The target is a bacterial UPF0033 domain-containing protein, and the binder is a nanobody, numbered here sequentially along its chain.

Target sequence: MVKPGSFKLEDRSYCVDLRGWMCPYPKYMLDPIFEKLPAGGGQVTILVDCPSASTDVPDAARKKGYAVRDVSWINDGEWQIVIDY
Starting nanobody: EVQLVESGGGLVQPGGSLRLSCAASGRTSSLYLMGWFRQAPGQEREFVALISRDGGIIDYSDSAKGRFTISRDNAKNTVYLQMNSLKPEDTGVYFCAAGDGEDLSRSYWGQGTQVTVSS

Co-folded model of the target and the binder:
């Protein structure tokens, strides 16, 4: 799986794979994720596989002032969350 | 590499107290989240408590609130779980878990420590 700090999908579009993490850890990882993203804005896709994270991560991102572009099912028990930063 | 080693489990009577410790070794400066999960036989592993590196984030499960306190000593790379007012339903294996703040997909688990609450 591709991880931040070692991967860049497109100009200013990154993917962070948090599948395998038990809730509530994923929503608390937003700050370190955004700290690693380059300045100037862009988009990050976060992958999760604990059901609570499909709502908790978008909610936490919105509370921090970020726009959530998409929350979509990608596999049985897996979601992707696309956030503008 | 990060290794987590739990200690402090044991047998205790209902209403008693235990303090669990989780010592981290290796590349510990990268650890952001640390916390505790527990698992009773035949049950899924469940969240108990977590704390961030600077202590700005602390969260507890509903069953832990008011009875358990998580704390962290970054100088010793150790997280603690003070468990008070223990009940038989707290019985299980308590696992330390940590989330890496540098390698954001990397998580670590200890081998667990047994807590048994029985008269």
């Amino acid at each position: 799986m591709v991880k931040p700090g070692s991967f860049k999908l497109e100009d200013r579009s990154y993917c962070v794979d948090l599948r395998g993490w038990m809730c509530p850890y994923p929503k608390y990882m937003l700050d370190p994720i955004f700290e690693k993203l380059p300045a100037g804005g862009g988009q990050v896709t976060i992958l999760v596989d604990c059901p609570s994270a499909s709502t908790d991560v978008p909610d936490a991102a919105r509370k921090k002032g970020y726009a959530v572009r998409d929350v979509s099912w990608i596999n049985d028990g897996e979601w992707q969350i696309v956030i503008d930063y | 590499e990060v290794q987590l080693v739990e200690s402090g489990g044991g047998l205790v009577q209902p209403g008693g107290s235990l303090r669990l410790s989780c010592a981290a070794s290796g590349r510990t400066s990268s650890l952001y989240l640390m916390g505790w999960f527990r698992q009773a036989p035949g049950q899924e592993r469940e969240f108990v408590a977590l704390i961030s590196r600077d202590g700005g984030i602390i969260d507890y499960s509903d069953s832990a609130k008011g009875r358990f306190t998580i704390s962290r000593d970054n100088a010793k790379n150790t997280v603690y779980l003070q468990m008070n007012s223990l009940k038989p339903e707290d019985t299980g294996v308590y696992f330390c878990a940590a989330g890496d703040g540098e390698d954001l997909s990397r998580s670590y688990w200890g081998q667990g420590t047994q807590v048994t609450v029985s008269s």

The site was centered on a target helix running from Tyr25 to Lys36, with Tyr28, Met29, Pro32 and Ile33 along it. Beside the helix lay the loop from Trp21 to Pro24, and beyond that the N-terminal stretch around Lys3 and Pro4. It was a largely nonpolar, aromatic-rich surface with a positive charge at one end. The nanobody met the helix with Tyr32, Leu33 and Gly35 of CDR1 and with Leu50, Ile57 and Asp59 of CDR2. Its CDR3, from Ala97 to Ser107, reached across the helix to the loop and N-terminus, while framework residues Phe37, Arg45, Phe47 and Trp109 covered Met22, Pro24 and part of Tyr25.

Every structure and every verdict on binding below was computed; none was measured. Each step was compared with the running best, which at first was the starting nanobody.

The first step was Gly101Ala, in CDR3. Gly101 only grazed the target's Lys36. The variant ranked level with the running best, which stayed unchanged. Ala101 made slight contact with Pro32 as well as Lys36, probably too little added surface to matter.

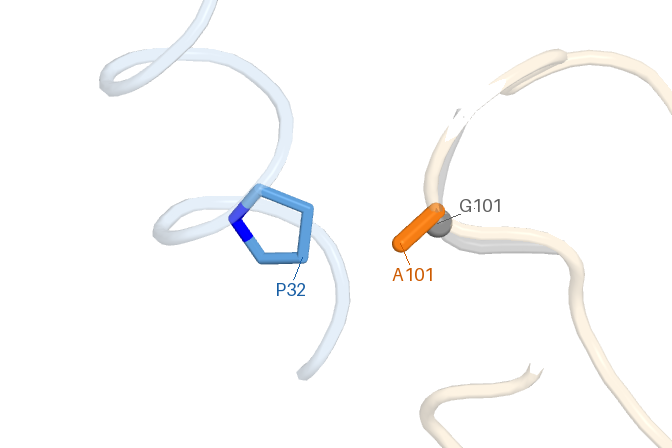
Gly101Ala in close-up, with the old side chain in gray, the new one in orange and the target's Pro32 in blue. Each close-up shows one of several predicted models, with close polar atoms joined by dashes; the text counts only contacts that most of the models share.

Next came Glu102Ser, also in CDR3, where Glu102 formed a salt bridge with the target's Lys36. By the model, the variant was about as likely to bind as before, and Glu102 was kept. Ser102 had no charge to offer and made only marginal contact with Lys36, so the salt bridge seemed to carry little weight in this design.

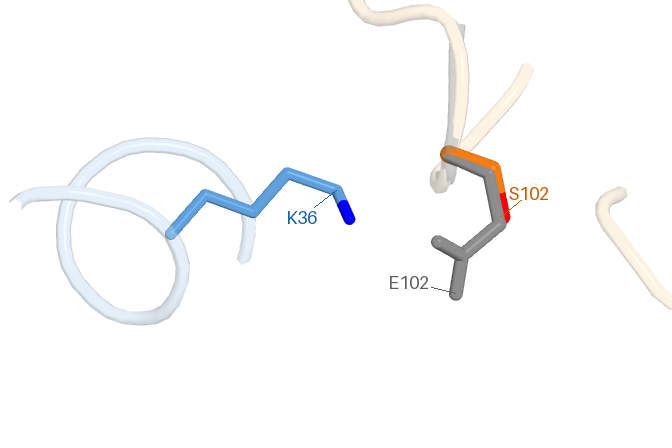
Glu102Ser beside the target's Lys36.

The following step was Leu33Phe in CDR1. Leu33 lay against Tyr25, Tyr28 and Met29 of the target helix. The swap ranked worse and was dropped. The model could not place Phe33 with confidence, so there were no new contacts to read; the larger aromatic ring may simply have fitted poorly.

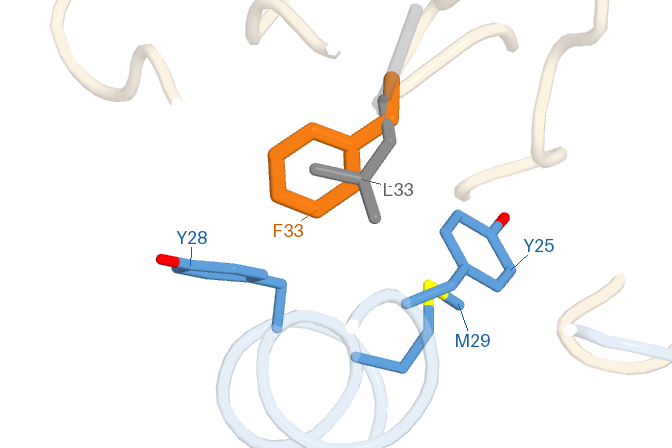
Leu33Phe, with the target's Tyr25, Tyr28 and Met29.

Ala98Leu was tried in CDR3, where Ala98 sat at the margin of the target's Tyr25. The result was a tie, and the running best stood. Leu98 was no more engaged with Tyr25 than the alanine had been, which suggests that its extra bulk pointed at little of the target.

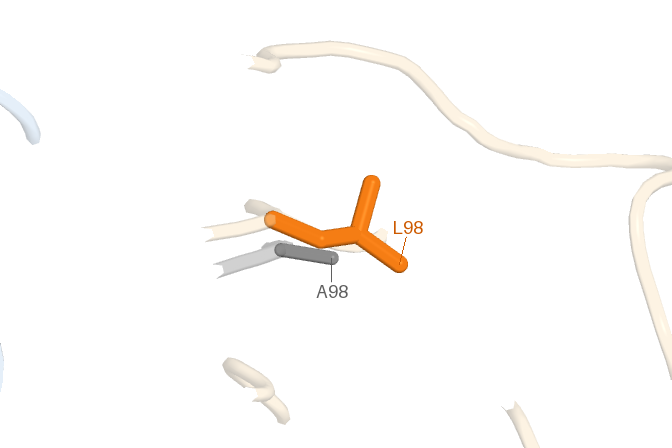
Ala98Leu in CDR3, where no target residue is close enough to be drawn.

Then two CDR3 swaps were made together: Gly99Ala and Ser105Gly. Gly99 lightly touched the target's Trp21 and Tyr25. Ser105 lay against Lys3, its side chain hydrogen-bonded to the backbone of Asp17, and its own backbone hydrogen-bonded to Trp21. The pair was predicted to stabilize the complex and became the new running best. Ala99 now rested on Trp21, Tyr25 and Met29. Gly105 kept its backbone bond to Trp21 but lost the side-chain contacts, and the backbone of Glu102 gained a hydrogen bond to Lys36. The added methyl group at 99 probably suited its nonpolar neighbors, but the two swaps were never separated.

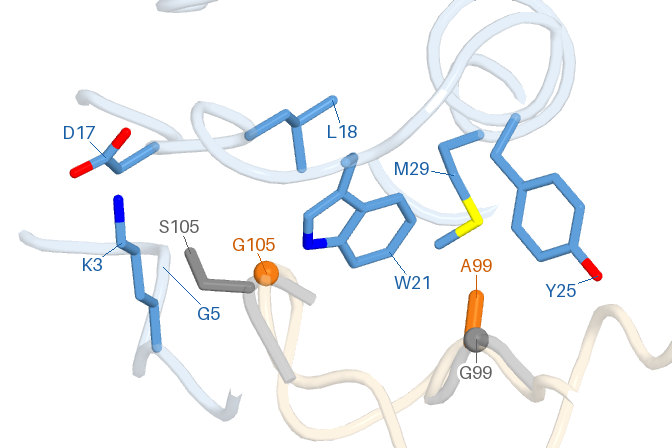
Gly99Ala and Ser105Gly, with the target's Lys3, Gly5, Asp17, Leu18, Trp21, Tyr25 and Met29.

With both swaps carried forward, the next step was Leu104Phe. In CDR3, Leu104 covered the target's Pro32, Ile33 and Lys36 and shared a backbone hydrogen bond with Gly5. The variant ranked about the same, so leucine stayed. Phe104 kept the three side-chain contacts and added Val16 and Met29. Its backbone also bonded to Trp21, but the equivalent bond from Gly105 disappeared, so gains and losses may have offset each other.

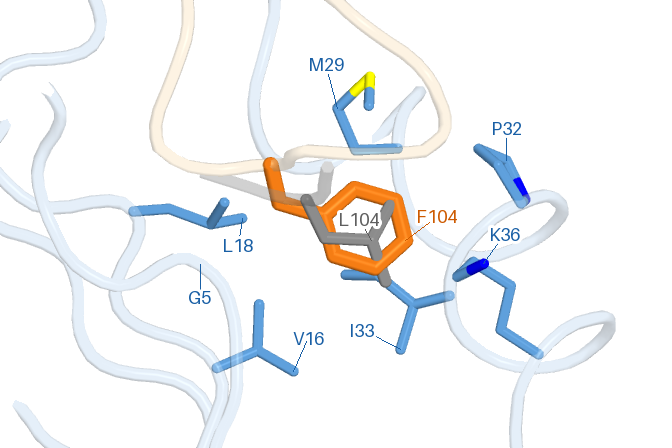
Leu104Phe, with the target's Gly5, Val16, Leu18, Met29, Pro32, Ile33 and Lys36.

Position 33 was revisited with Leu33Pro; the leucine still lay against Tyr25, Tyr28 and Met29. The model judged the variant far less likely to bind, and it was rejected. Pro33 had no reliable placement. Proline is smaller than leucine and stiffens the backbone, either of which could have disturbed this part of CDR1.

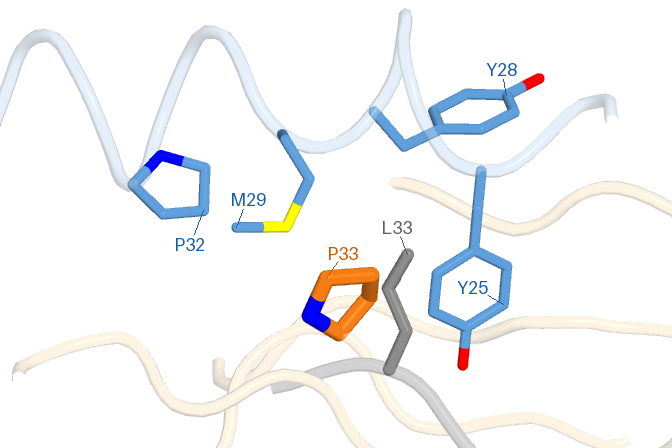
Leu33Pro, with the target's Tyr25, Tyr28, Met29 and Pro32.

Another CDR3 pair followed, Ala97Gly and Gly101Asn. The backbone of Ala97 hydrogen-bonded to the target's Tyr25, while Gly101 skimmed Met29, Pro32 and Lys36. Together they ranked worse, and neither was kept. Gly97 retained the backbone bond and Asn101 settled against Pro32, so the contacts did not explain the drop, nor could it be assigned to either swap.

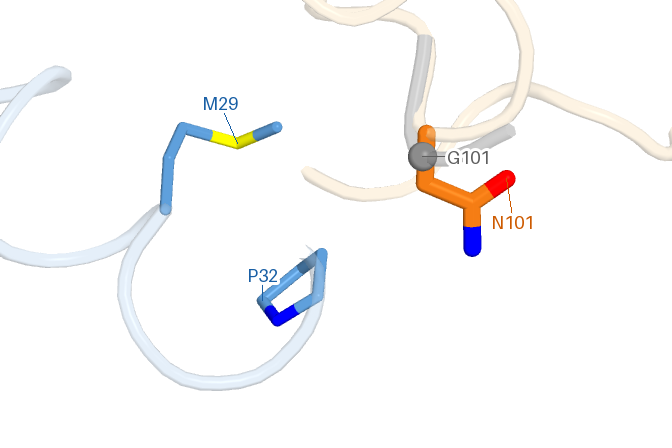
Gly101Asn, from the pair with Ala97Gly, beside the target's Met29 and Pro32.

Asp100Tyr came next, at a CDR3 residue that just reached the target's Met29. The swap was predicted to destabilize the complex and was set aside. Tyr100 touched Met29 no more than aspartate had, while the backbone bonds from Glu102 to Lys36 and from Gly105 to Trp21 were lost. The bulky ring may have shifted the loop.

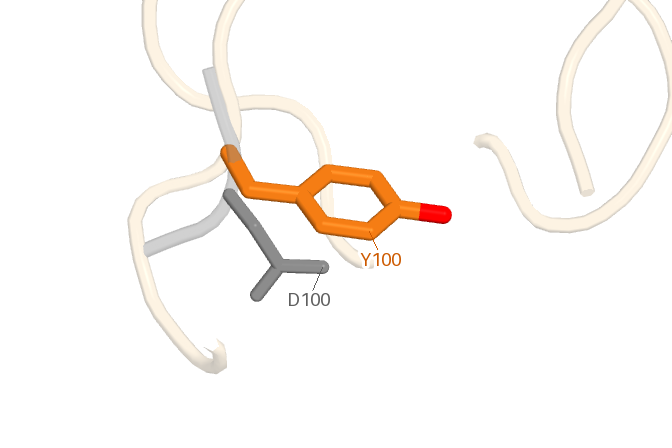
Asp100Tyr in CDR3, where no target residue is close enough to be drawn.

In CDR2, Asp59Trp was tested. Asp59 lay against the target's Tyr28 and hydrogen-bonded to it. The variant ranked far worse, leaving aspartate in place. Trp59 could not be positioned with confidence; its size was the likeliest problem.

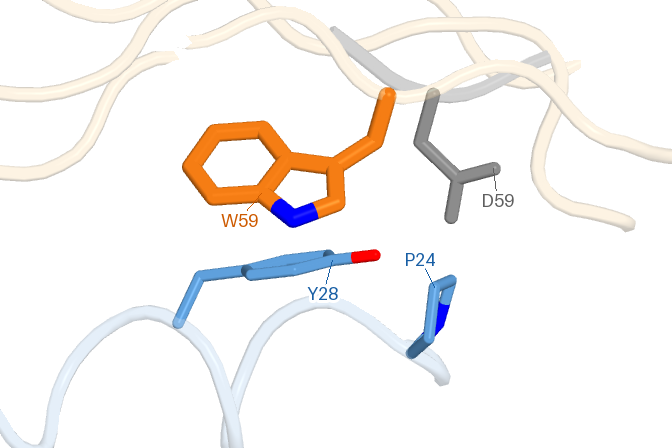
Asp59Trp, with the target's Pro24 and Tyr28.

Leu50Phe, also in CDR2, replaced a leucine that covered the target's Pro24, Tyr25 and Tyr28. By the model, it was less likely to bind, and it was not adopted. Phe50 held on to Pro24 and Tyr25 but not Tyr28. Elsewhere, Leu33 lost Met29, and the backbone bonds from Gly35 to Tyr25 and from Glu102 to Lys36 vanished. The larger ring probably crowded its surroundings.

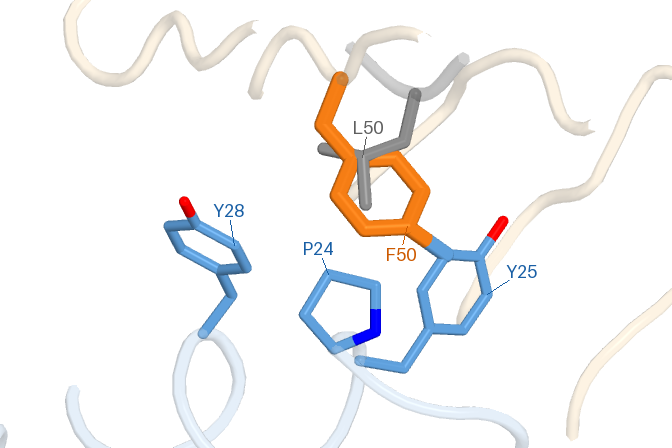
Leu50Phe, with the target's Pro24, Tyr25 and Tyr28.

Position 59 was then tried as Asp59Ile, replacing the same contact and hydrogen bond to the target's Tyr28. This variant ranked better and became the running best. Ile59 gave up the hydrogen bond but still lay against Tyr28, where a nonpolar side chain of moderate size probably suited the aromatic ring. Leu104 also gained backbone bonds with Ser6 and Phe7, and contact with Phe7, although Leu50 lost Tyr28 and Gly105 lost its bond to Trp21.

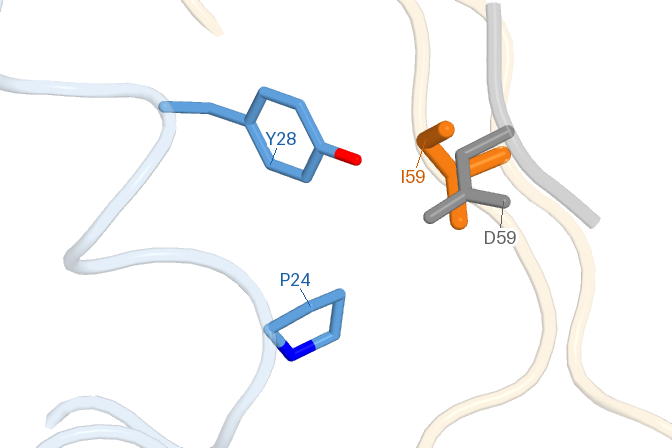
Asp59Ile, with the target's Pro24 and Tyr28.

With Ile59 carried forward, the next swap was Ser107Leu, near the end of CDR3. Ser107 touched the target's Trp21 and shared a backbone hydrogen bond with Lys3. The swap was predicted to stabilize the complex, and it was retained. Leu107 reached both Trp21 and Tyr25, and its larger nonpolar surface was a plausible reason for the gain. Glu102 regained its salt bridge with Lys36 and Gly105 its backbone bond to Trp21, while several contacts with the N-terminal stretch were lost.

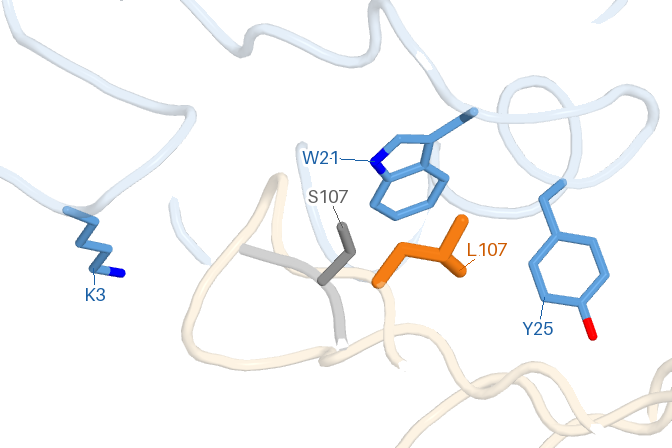
Ser107Leu, with the target's Lys3, Trp21 and Tyr25.

Leu104Phe returned, now paired with Leu107Glu. Leu104 covered the target's Pro32, Ile33 and Lys36; Leu107 covered Trp21 and Tyr25. The double variant ranked far worse and was discarded. Phe104 again added Val16 and Met29, but Glu107 kept only Trp21. Since Leu104Phe alone had been neutral in an earlier background, the charge placed at this nonpolar spot was the likelier culprit, though not a proven one.

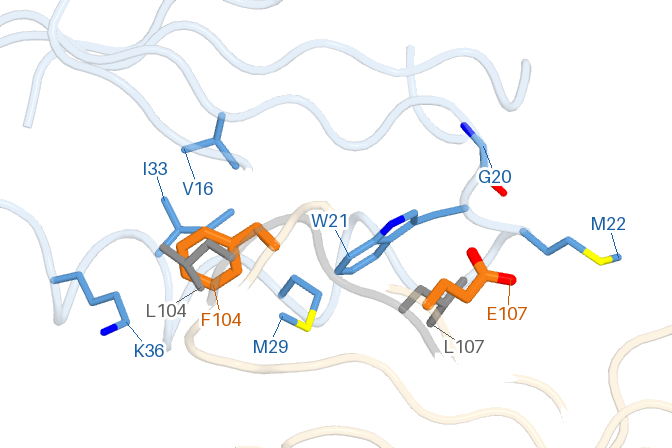
Leu104Phe and Leu107Glu, with the target's Val16, Gly20, Trp21, Met22, Met29, Ile33 and Lys36.

Tyr32Ser followed in CDR1, where Tyr32 sat against the target's Pro32. The model made it far less likely to bind, and tyrosine was kept. Ser32 merely brushed Met29 and Pro32. A new hydrogen bond from Asp103 to the backbone of Gly5 did not make up for the change, which probably reflected the lost aromatic surface.

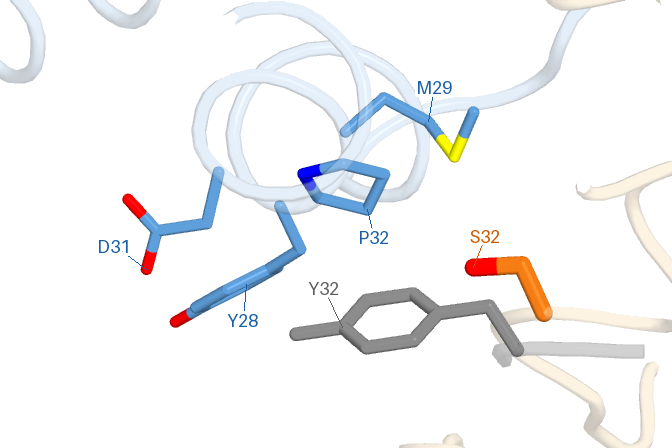
Tyr32Ser, with the target's Tyr28, Met29, Asp31 and Pro32.

Leu50Asn went back to CDR2, where Leu50 now covered the target's Pro24 and Tyr25. It was predicted to destabilize the complex severely, and leucine remained. Asn50 had no dependable position in the model. A polar side chain was probably a poor replacement for leucine between these nonpolar neighbors.

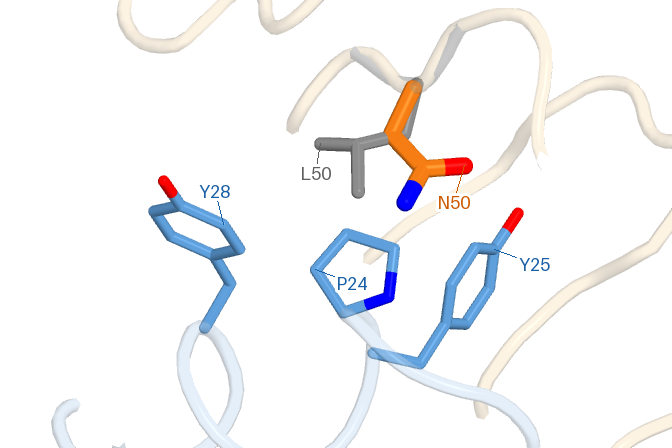
Leu50Asn laid onto the earlier design's pose, with the target's Pro24, Tyr25 and Tyr28.

Gly35Gln and Leu107Met were then combined. The backbone of Gly35 hydrogen-bonded to the target's Tyr25, and Leu107 lay on Trp21 and Tyr25. The pair ranked far worse and was turned down. Neither new side chain was placed reliably. Methionine resembles leucine in size and polarity, so the much larger change at 35 was the stronger suspect, but nothing isolated it.

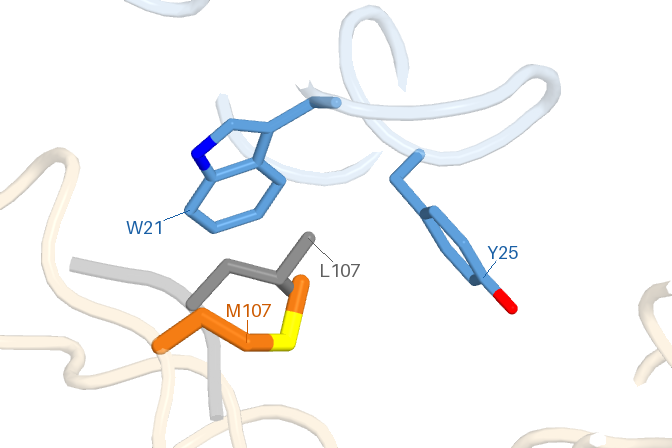
Leu107Met, from the pair with Gly35Gln, beside the target's Trp21 and Tyr25.

The overall best was therefore the design carrying Gly99Ala, Ser105Gly, Asp59Ile and Ser107Leu, which ranked far better than the starting nanobody.

Final design: EVQLVESGGGLVQPGGSLRLSCAASGRTSSLYLMGWFRQAPGQEREFVALISRDGGIIIYSDSAKGRFTISRDNAKNTVYLQMNSLKPEDTGVYFCAAADGEDLGRLYWGQGTQVTVSS

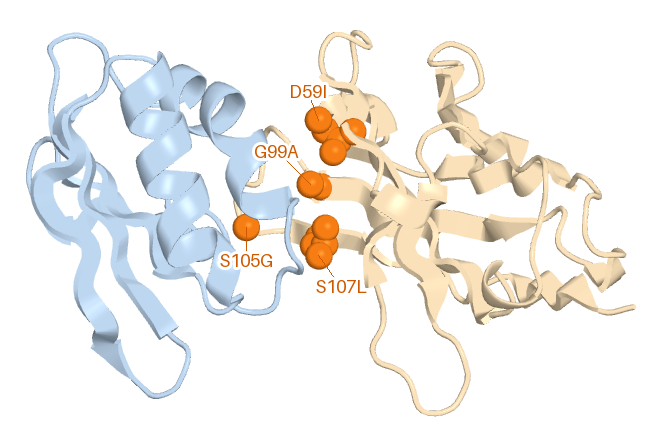
The whole final complex, with the target in pale blue, the binder in pale orange and the side chains that differ from the start as orange spheres.

For this target, the predictions favor a snug, mostly nonpolar surface against the helix and the neighboring Trp21 loop. Leucine is preferred at 33 and 50: phenylalanine ranked worse at both, and proline at 33 and asparagine at 50 fared worse still. Position 32 wants tyrosine's aromatic surface rather than a small polar serine. Position 59, facing Tyr28, favors isoleucine over aspartate but not bulky tryptophan.

In CDR3, leucine at 107 suits Trp21 and Tyr25 better than serine; glutamate and methionine there failed only in company with other swaps. Alanine at 99 and glycine at 105 are favored as a pair, with their separate shares unknown. Position 104 accepts leucine or phenylalanine, and the Glu102 salt bridge with Lys36 looked dispensable when tested in the starting design. Position 98 tolerated added bulk, but tyrosine at 100 did not pay. Gly35 is best left alone, though its one replacement was tested in a pair. The framework contacts at 37, 45, 47 and 109 were never varied, so their importance remains open.